# Designing a minibinder for a Pyrobaculum glycosyltransferase

Our target is a glycosyltransferase from Pyrobaculum, possibly a single domain of it.

Target sequence: MSSYVIVGYSGGGEPYHGIDTLMYAFSLLERRRRDVFLVVQTWGGSDRILMLIKRLGLKRVAVLPPAPVFNDPLRLSFLRASSVLVNTASKVPGIYLAERTTTYWYMSAGRPIVAEATPGVRGVLKHGLSALFVPLGDVKSLAKAIEEVIDDSSFARRLGDNARRLAEEEYNWGGKLGRRARVLFSSLFE

Starting binder: MEMIITKKQRKKLIKRLKKLGDKFRKEIDFLEKILNIYEKSPAEIEFANLPEDFYNLLKEMIK

In silico complex, binder last:
């Protein structure tokens, strides 16, 4: 069965969320293949993102409406539909240092994660085991990591399965401890 | 090419997609995934850019 490979992003659309690095990386990816589609679910900066899409000449992009609050099955359904999830960042301290709830949402979906490496992300995920890390702001490394994941289904499956197990077992995301973790981290994003 | 698909158009589109067969399998599968995610949402779905053949397919289907 043939289908588009969905490169998924669910997060903020402002520069300090690091989404621009993903947009540039996707531009590189599209030069090499025609089977990828970028799908961005965002709760801010949509006009800016649309202008960037036009300026870069990205060809296969959808922008989805924002996911409401934590219990929305819409967000999880989108994440589970993705072939790879990209977790971006920046050096803004709240983004750089925090264990953001988006990371836990991505883990619970059971899809492979490519993440820009930060102290916050390193506190939750393990490179080569539960996610594939790239240097912060490194467009070429991000494009290569996305391509590596989408071209190796057994590796992709291992990354996604390990991330979901970690969310369920260590952080209990979606269970007793996951409820506590969501309460704790919700205050960091308000 | 941009395209915005309303909730009303989504129901029509899903029905018509099932009739197209294998010619646009990749496009059909992608559309079904996206449209089903937003099945109960009032929000419009924006395709920020589409390849020409995909755009023309959708344009004909939502008339």
């Amino acid at each position: 069965m043939s289908s588009y490979v969905i490169v998924g992003y669910s997060g903020g659309g402002e520069p300090y969320h690091g989404i621009d690095t993903l947009m540039y990386a996707f531009s590189l990816l599209e030069r090499r293949r025609r089977d990828v589609f970028l799908v961005v679910q965002t709760w801010g900066g949509s006009d800016r993102i649309l202008m960037l899409i036009k300026r870069l000449g990205l060809k296969r992009v959808a922008v989805l409406p924002p996911a409401p609050v934590f219990n929305d099955p819409l967000r999880l359904s989108f994440l589970r539909a993705s072939s790879v999830l990209v977790n971006t960042a920046s050096k803004v301290p709240g983004i750089y240092l925090a264990e953001r709830t988006t990371t836990y949402w991505y883990m619970s979906a059971g899809r492979p994660i490519v993440a820009e490496a930060t102290p916050g992300v390193r506190g939750v995920l393990k490179h080569g085991l539960s996610a594939l890390f790239v240097p912060l702001g490194d467009v070429k490394s991000l494009a290569k990591a996305i391509e590596e994941v989408i071209d190796d289904s057994s590796f992709a499956r291992r990354l996604g399965d390990n991330a979901r197990r970690l969310a369920e077992e260590e952080y209990n995301w979606g269970g007793k401890l996951g409820r506590r973790a969501r309460v704790l981290f919700s205050s960091l994003f308000e | 090419m941009e395209m915005i698909i309303t909730k009303k158009q989504r129901k029509k589109l899903i029905k018509r997609l099932k009739k197209l067969g294998d010619k646009f399998r990749k496009e059909i599968d992608f559309l079904e995934k996206i449209l089903n995610i937003y099945e109960k949402s009032p929000a419009e779905i924006e395709f920020a850019n589409l390849p020409e053949d995909f755009y023309n397919l959708l344009k004909e289907m939502i008339k």

Every structure and binding effect here is inferred by computation, not observed in an experiment.

## 1. Glu27Arg, Phe30Asn, Asn49Phe

We begin with Glu27Arg and Phe30Asn in the binder's second helix and Asn49Phe in its second strand. Predicted binding is weaker. Neither this design nor the start docks convincingly, so no contacts can tell us why.

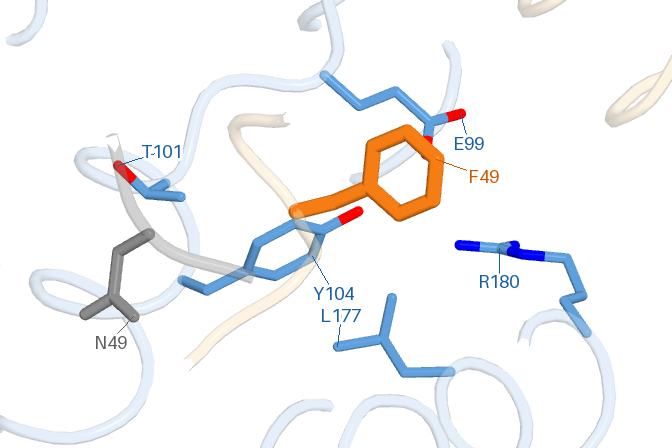
Asn49Phe near target Glu99, Thr101 and Tyr104, with the old binder overlaid on the new pose, the old side chain gray, the new one orange and target residues blue. Each close-up shows one of several predicted models, with close polar atoms joined by dashes; the text follows the consensus of the predictions, so the two can differ.

## 2. Pro51Arg

Pro51Arg, in a binder loop, scores below the start. A rigid residue becomes flexible and charged, but there is still no dependable placement to interpret.

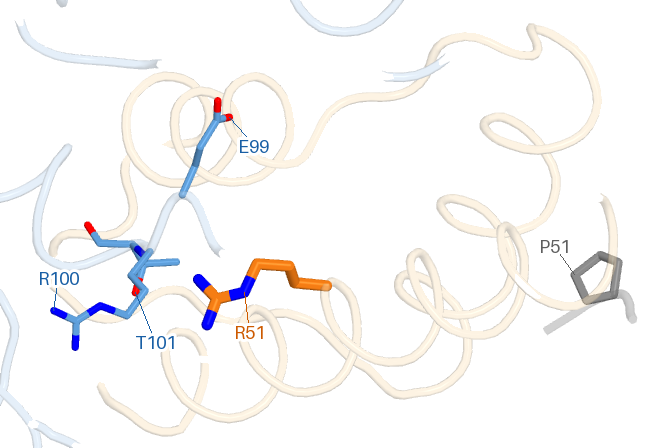
Pro51Arg near target Glu99, Arg100 and Thr101, with the old binder overlaid on the new pose.

## 3. Lys15Glu, Tyr38Phe, Ile45Ser

Lys15Glu, Tyr38Phe and Ile45Ser together give a poorer predicted binder. We reverse a charge in the first helix, remove a hydroxyl from the second and make the second strand more polar. The docking remains uncertain.

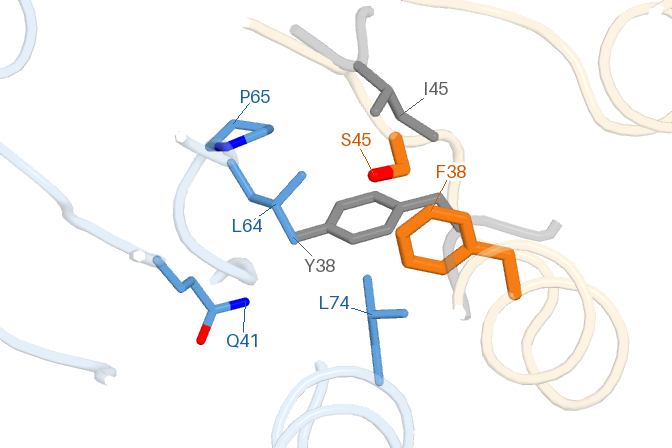
Tyr38Phe and Ile45Ser with target Gln41, Leu64, Pro65 and Leu74.

## 4. Asp29Glu, Leu50Met, Phe54Met

With Asp29Glu, Leu50Met and Phe54Met, predicted binding is reduced. These edits, in the second helix, a loop and the third helix, preserve charge and hydrophobic character. Again we have no reliable interface, and we keep the start.

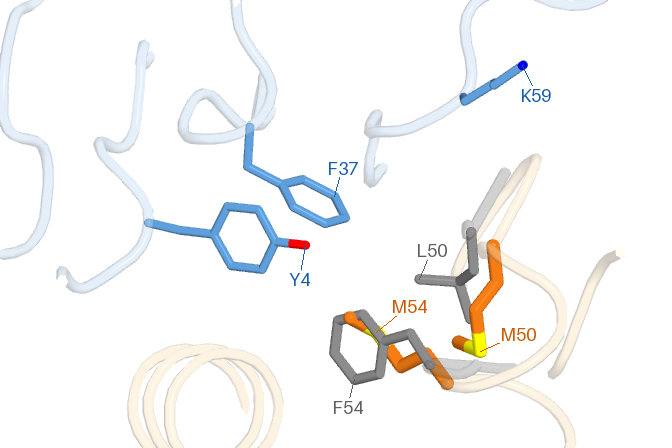
Phe54Met and Leu50Met with target Tyr4, Phe37 and Lys59.

## 5. Asn49Ser

Now take Asn49Ser alone. Predicted binding is far stronger, and a well-defined complex appears. Binder Ser49 hydrogen-bonds to the backbone of target Leu58 and Lys59, rests against Lys59 and Val61, and pairs its own backbone with Val61.

Why serine? Plausibly its short side chain reaches the target's backbone while letting the two strands lie close, which bulkier asparagine or phenylalanine might hinder. This becomes the best design so far.

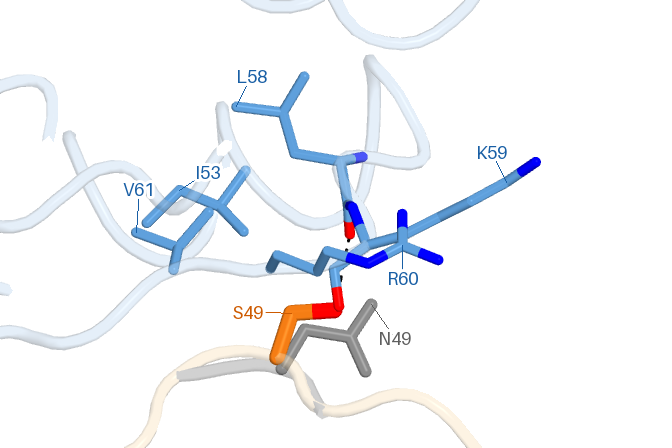
Asn49Ser with target Ile53, Leu58, Lys59, Arg60 and Val61.

## 6. Glu46Phe

Glu46Phe, along the same strand, scores far below the best design so far. The glutamate lies against target Leu50 and pairs its backbone with Val63. With phenylalanine, the binder has no trustworthy placement. Those hydrophobic neighbors could suit a ring, so the contacts do not explain the loss.

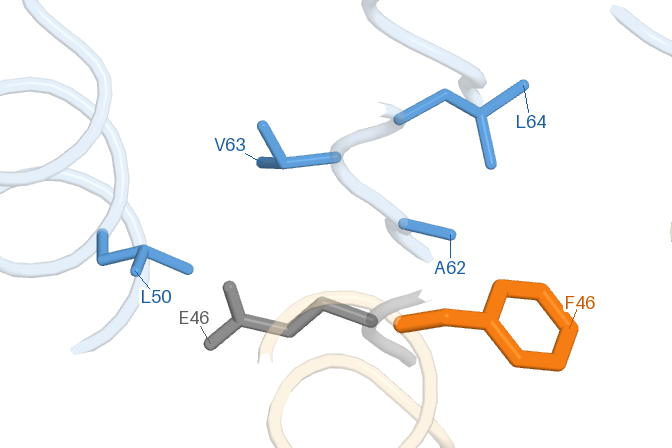
Glu46Phe with target Leu50, Ala62, Val63 and Leu64.

## 7. Ile45Ser

Next door, Ile45Ser makes predicted binding much weaker. The isoleucine only grazes target Val63, Leu64 and Pro65, yet without it the docking becomes uncertain. Its branched, hydrophobic side chain may support the strand's shape and the binder's own packing in a way serine cannot.

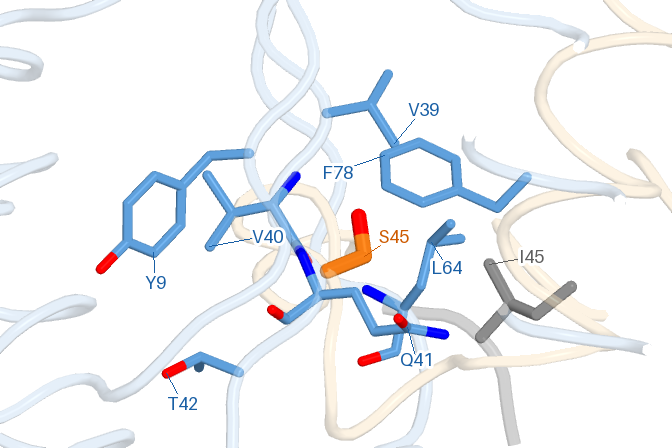
Ile45Ser, overlaid on the earlier design's pose, with target residues including Val39, Gln41, Leu64 and Phe78.

## 8. Met3Ile, Glu27Arg, Tyr38Leu

Combining Met3Ile, Glu27Arg and Tyr38Leu gives a design far inferior by the score, with no settled position. Before the edits, binder Met3 makes no lasting contact, and Glu27 leans on target Tyr4. Binder Tyr38 hydrogen-bonds to target Gln41 and nestles against Leu64, Pro65 and Leu74. Leucine offers neither hydroxyl nor ring, making it a reasonable suspect, though we cannot separate the edits.

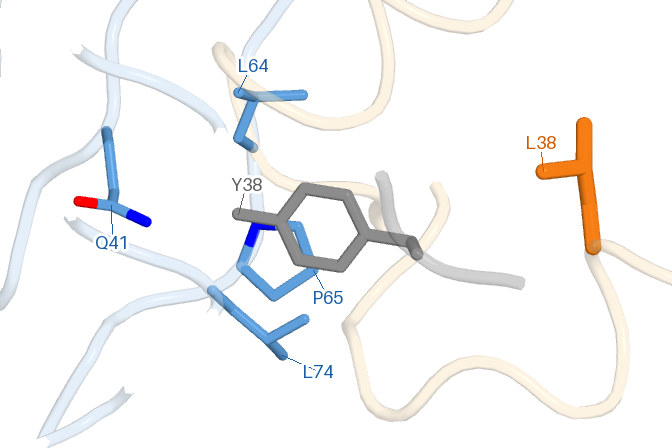
Tyr38Leu, overlaid on the earlier design's pose, with target Gln41, Leu64, Pro65 and Leu74.

## 9. Ile37Met, Glu46Asp, Phe47Trp

Ile37Met, Glu46Asp and Phe47Trp sharply reduce predicted binding. Originally, binder Ile37 meets target Ser77 and Phe78, Glu46 meets target Leu50 and Val63, and Phe47 covers target Ala62. Afterwards, no arrangement is convincing. Tryptophan may crowd the site, or aspartate may destabilize the strand, but neither is tested alone.

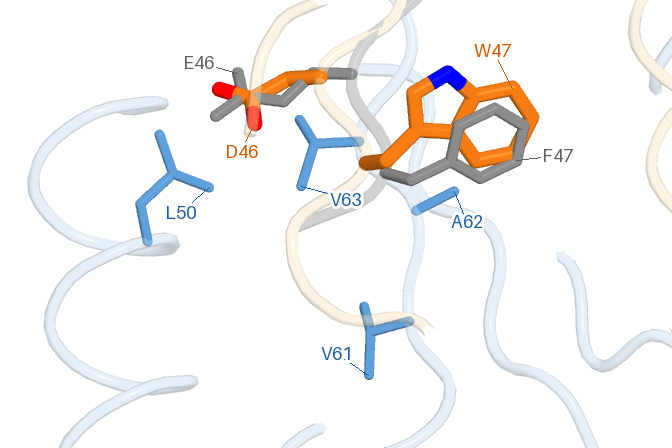
Glu46Asp and Phe47Trp with target Leu50, Val61, Ala62 and Val63.

## 10. Ala48Gly

Ala48Gly removes just a methyl group from the strand, and predicted binding is weaker. The backbone hydrogen bond to target Val61 survives, but the packing against it goes. Binder Ser49 also stops packing against Val61, and binder Phe54 loses target Tyr4. Glycine's flexibility may loosen the fit beyond its own position.

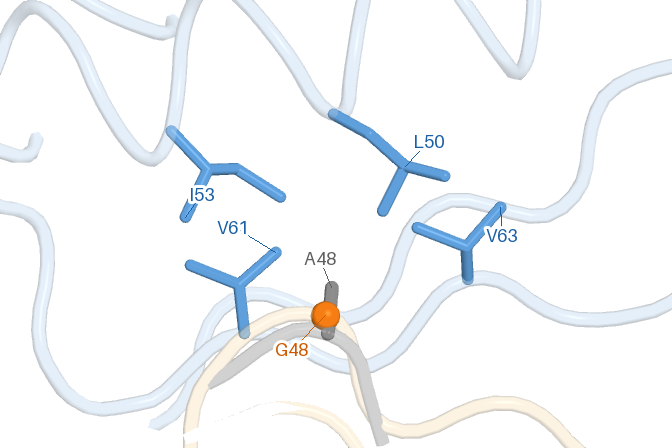
Ala48Gly with target Leu50, Ile53, Val61 and Val63.

## 11. Glu2His, Lys33Leu, Leu50Ala

Glu2His, Lys33Leu and Leu50Ala produce a much poorer predicted binder. Beforehand, binder Glu2 brushes target Lys54, and Lys33 rests on target Ala81. Binder Leu50 presses against target Phe37 and shares a backbone hydrogen bond with target Lys59. The edited binder cannot be placed reliably. Shrinking that leucine could leave a hydrophobic gap, although the other edits may contribute.

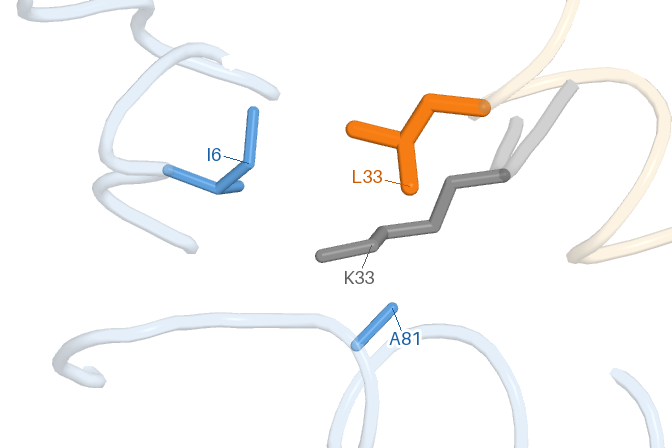
Lys33Leu with target Ile6 and Ala81.

## 12. Ile37Tyr, Tyr38Val, Glu44Tyr

With Ile37Tyr, Tyr38Val and Glu44Tyr, we score far below the best design so far and lose the defined complex. Binder Glu44 only skims target Pro65, so suspicion falls on the helix. Tyrosine at 37 may be too large beside target Ser77 and Phe78, while valine at 38 cannot hydrogen-bond to target Gln41 through its side chain.

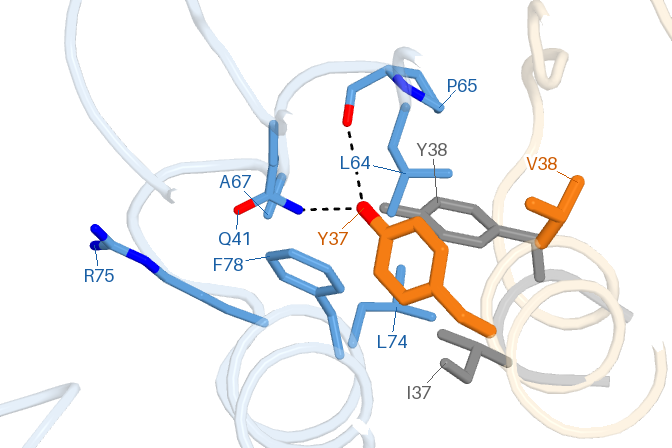
Ile37Tyr and Tyr38Val with target residues including Gln41, Leu64, Pro65, Leu74 and Phe78.

## 13. Met3Ile, Leu13Ala, Asn36Arg

Consider Met3Ile, Leu13Ala and Asn36Arg, in the first strand, first helix and second helix. Predicted binding is improved. None of these positions touches the target consistently, before or after, but binder Glu27 gains a hydrogen bond to target Tyr4. The benefit is presumably indirect, perhaps a small shift in the binder's fold. We carry all three edits forward.

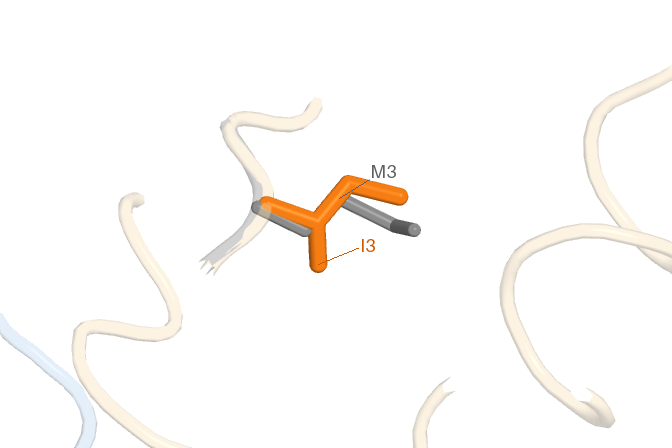
Met3Ile, with no target residue near enough to draw.

## 14. Phe24Asn, Glu44Asp, Glu46Phe

Adding Phe24Asn, Glu44Asp and Glu46Phe gives a design that is superior by the score. Binder position 24, in a loop, still has no steady contact, and 44 still only skims target Pro65. Phe46 keeps the backbone bond to target Val63 and now packs against Val63 as well as target Leu50. Elsewhere, binder Lys33 gains a hydrogen bond to the backbone of target Ala81, while binder Leu50 loses its backbone bond to target Lys59.

Remember that Glu46Phe alone sharply reduces predicted binding in design 6. The ring's effect seems to depend on the surrounding sequence, so we credit the combination and keep it whole.

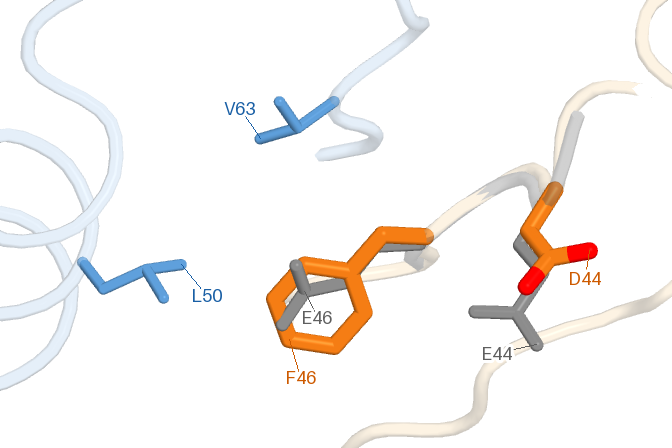
Glu46Phe and Glu44Asp with target Leu50 and Val63.

## 15. Phe30Lys, Asp44Ser, Phe47Tyr

With Phe30Lys, Asp44Ser and Phe47Tyr, predicted binding is far weaker, and the docking turns uncertain. Binder Phe30 sits against target Tyr4, Ile6, Phe37 and Val39, a largely hydrophobic patch where lysine's charge would probably be costly. Still, we also alter the light touch of Asp44 on target Pro65 and add a hydroxyl to the ring facing target Ala62, so the cause stays open.

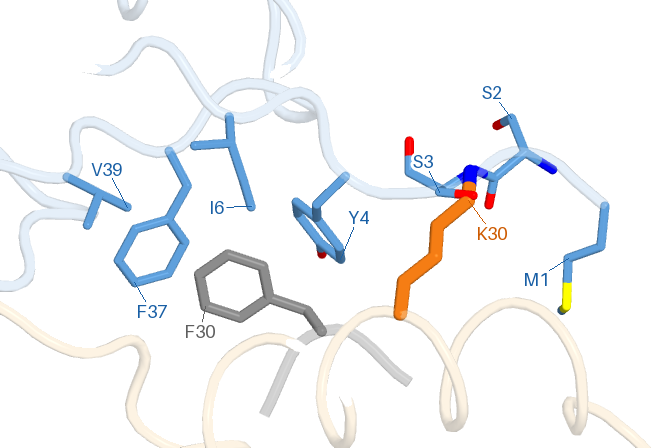
Phe30Lys, overlaid on the earlier design's pose, with target residues including Tyr4, Ile6, Phe37 and Val39.

## What this target wants

Design 14 is the overall best, a far better predicted binder than the start. It carries Met3Ile, Leu13Ala, Phe24Asn, Asn36Arg, Glu44Asp, Glu46Phe and Asn49Ser.

Final binder: MEIIITKKQRKKAIKRLKKLGDKNRKEIDFLEKILRIYEKSPADIFFASLPEDFYNLLKEMIK

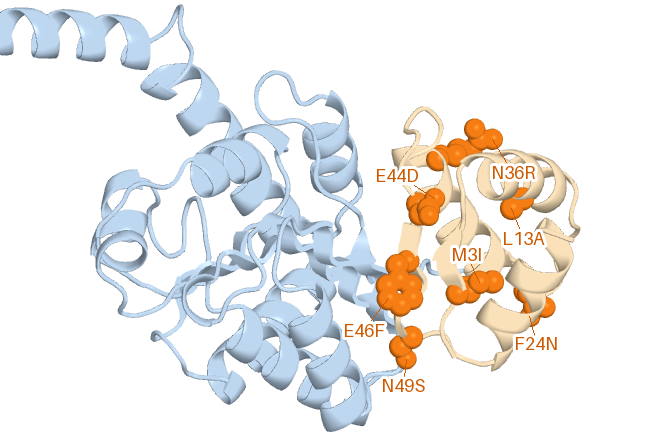
The final complex, with the target pale blue, the binder pale orange and side chains that differ from the start as orange spheres.

The predictions favor a binder strand paired with target Val61 and Val63. Along it, they favor hydrophobic Ile45, alanine over glycine at 48 and, most clearly, a small hydrogen-bonding serine at 49. Phenylalanine fits at 46 only in some sequence contexts.

They also favor a helix against the neighboring hydrophobic surface, though this evidence comes from grouped edits. Aromatic Phe30 covers the patch around target Ile6, aliphatic Ile37 meets target Phe78, and Tyr38 supplies both a ring and a hydrogen bond to target Gln41. Polar Glu27 and Lys33 add hydrogen bonds to target Tyr4 and Ala81. Beyond the helix, binder Phe47 covers target Ala62, and binder Leu50 and Phe54 flank target Phe37.

The predictions argue against trimming the strand's hydrophobic side chains and, more tentatively, against putting charge at 30, enlarging 37 or 47, or giving up the tyrosine at 38.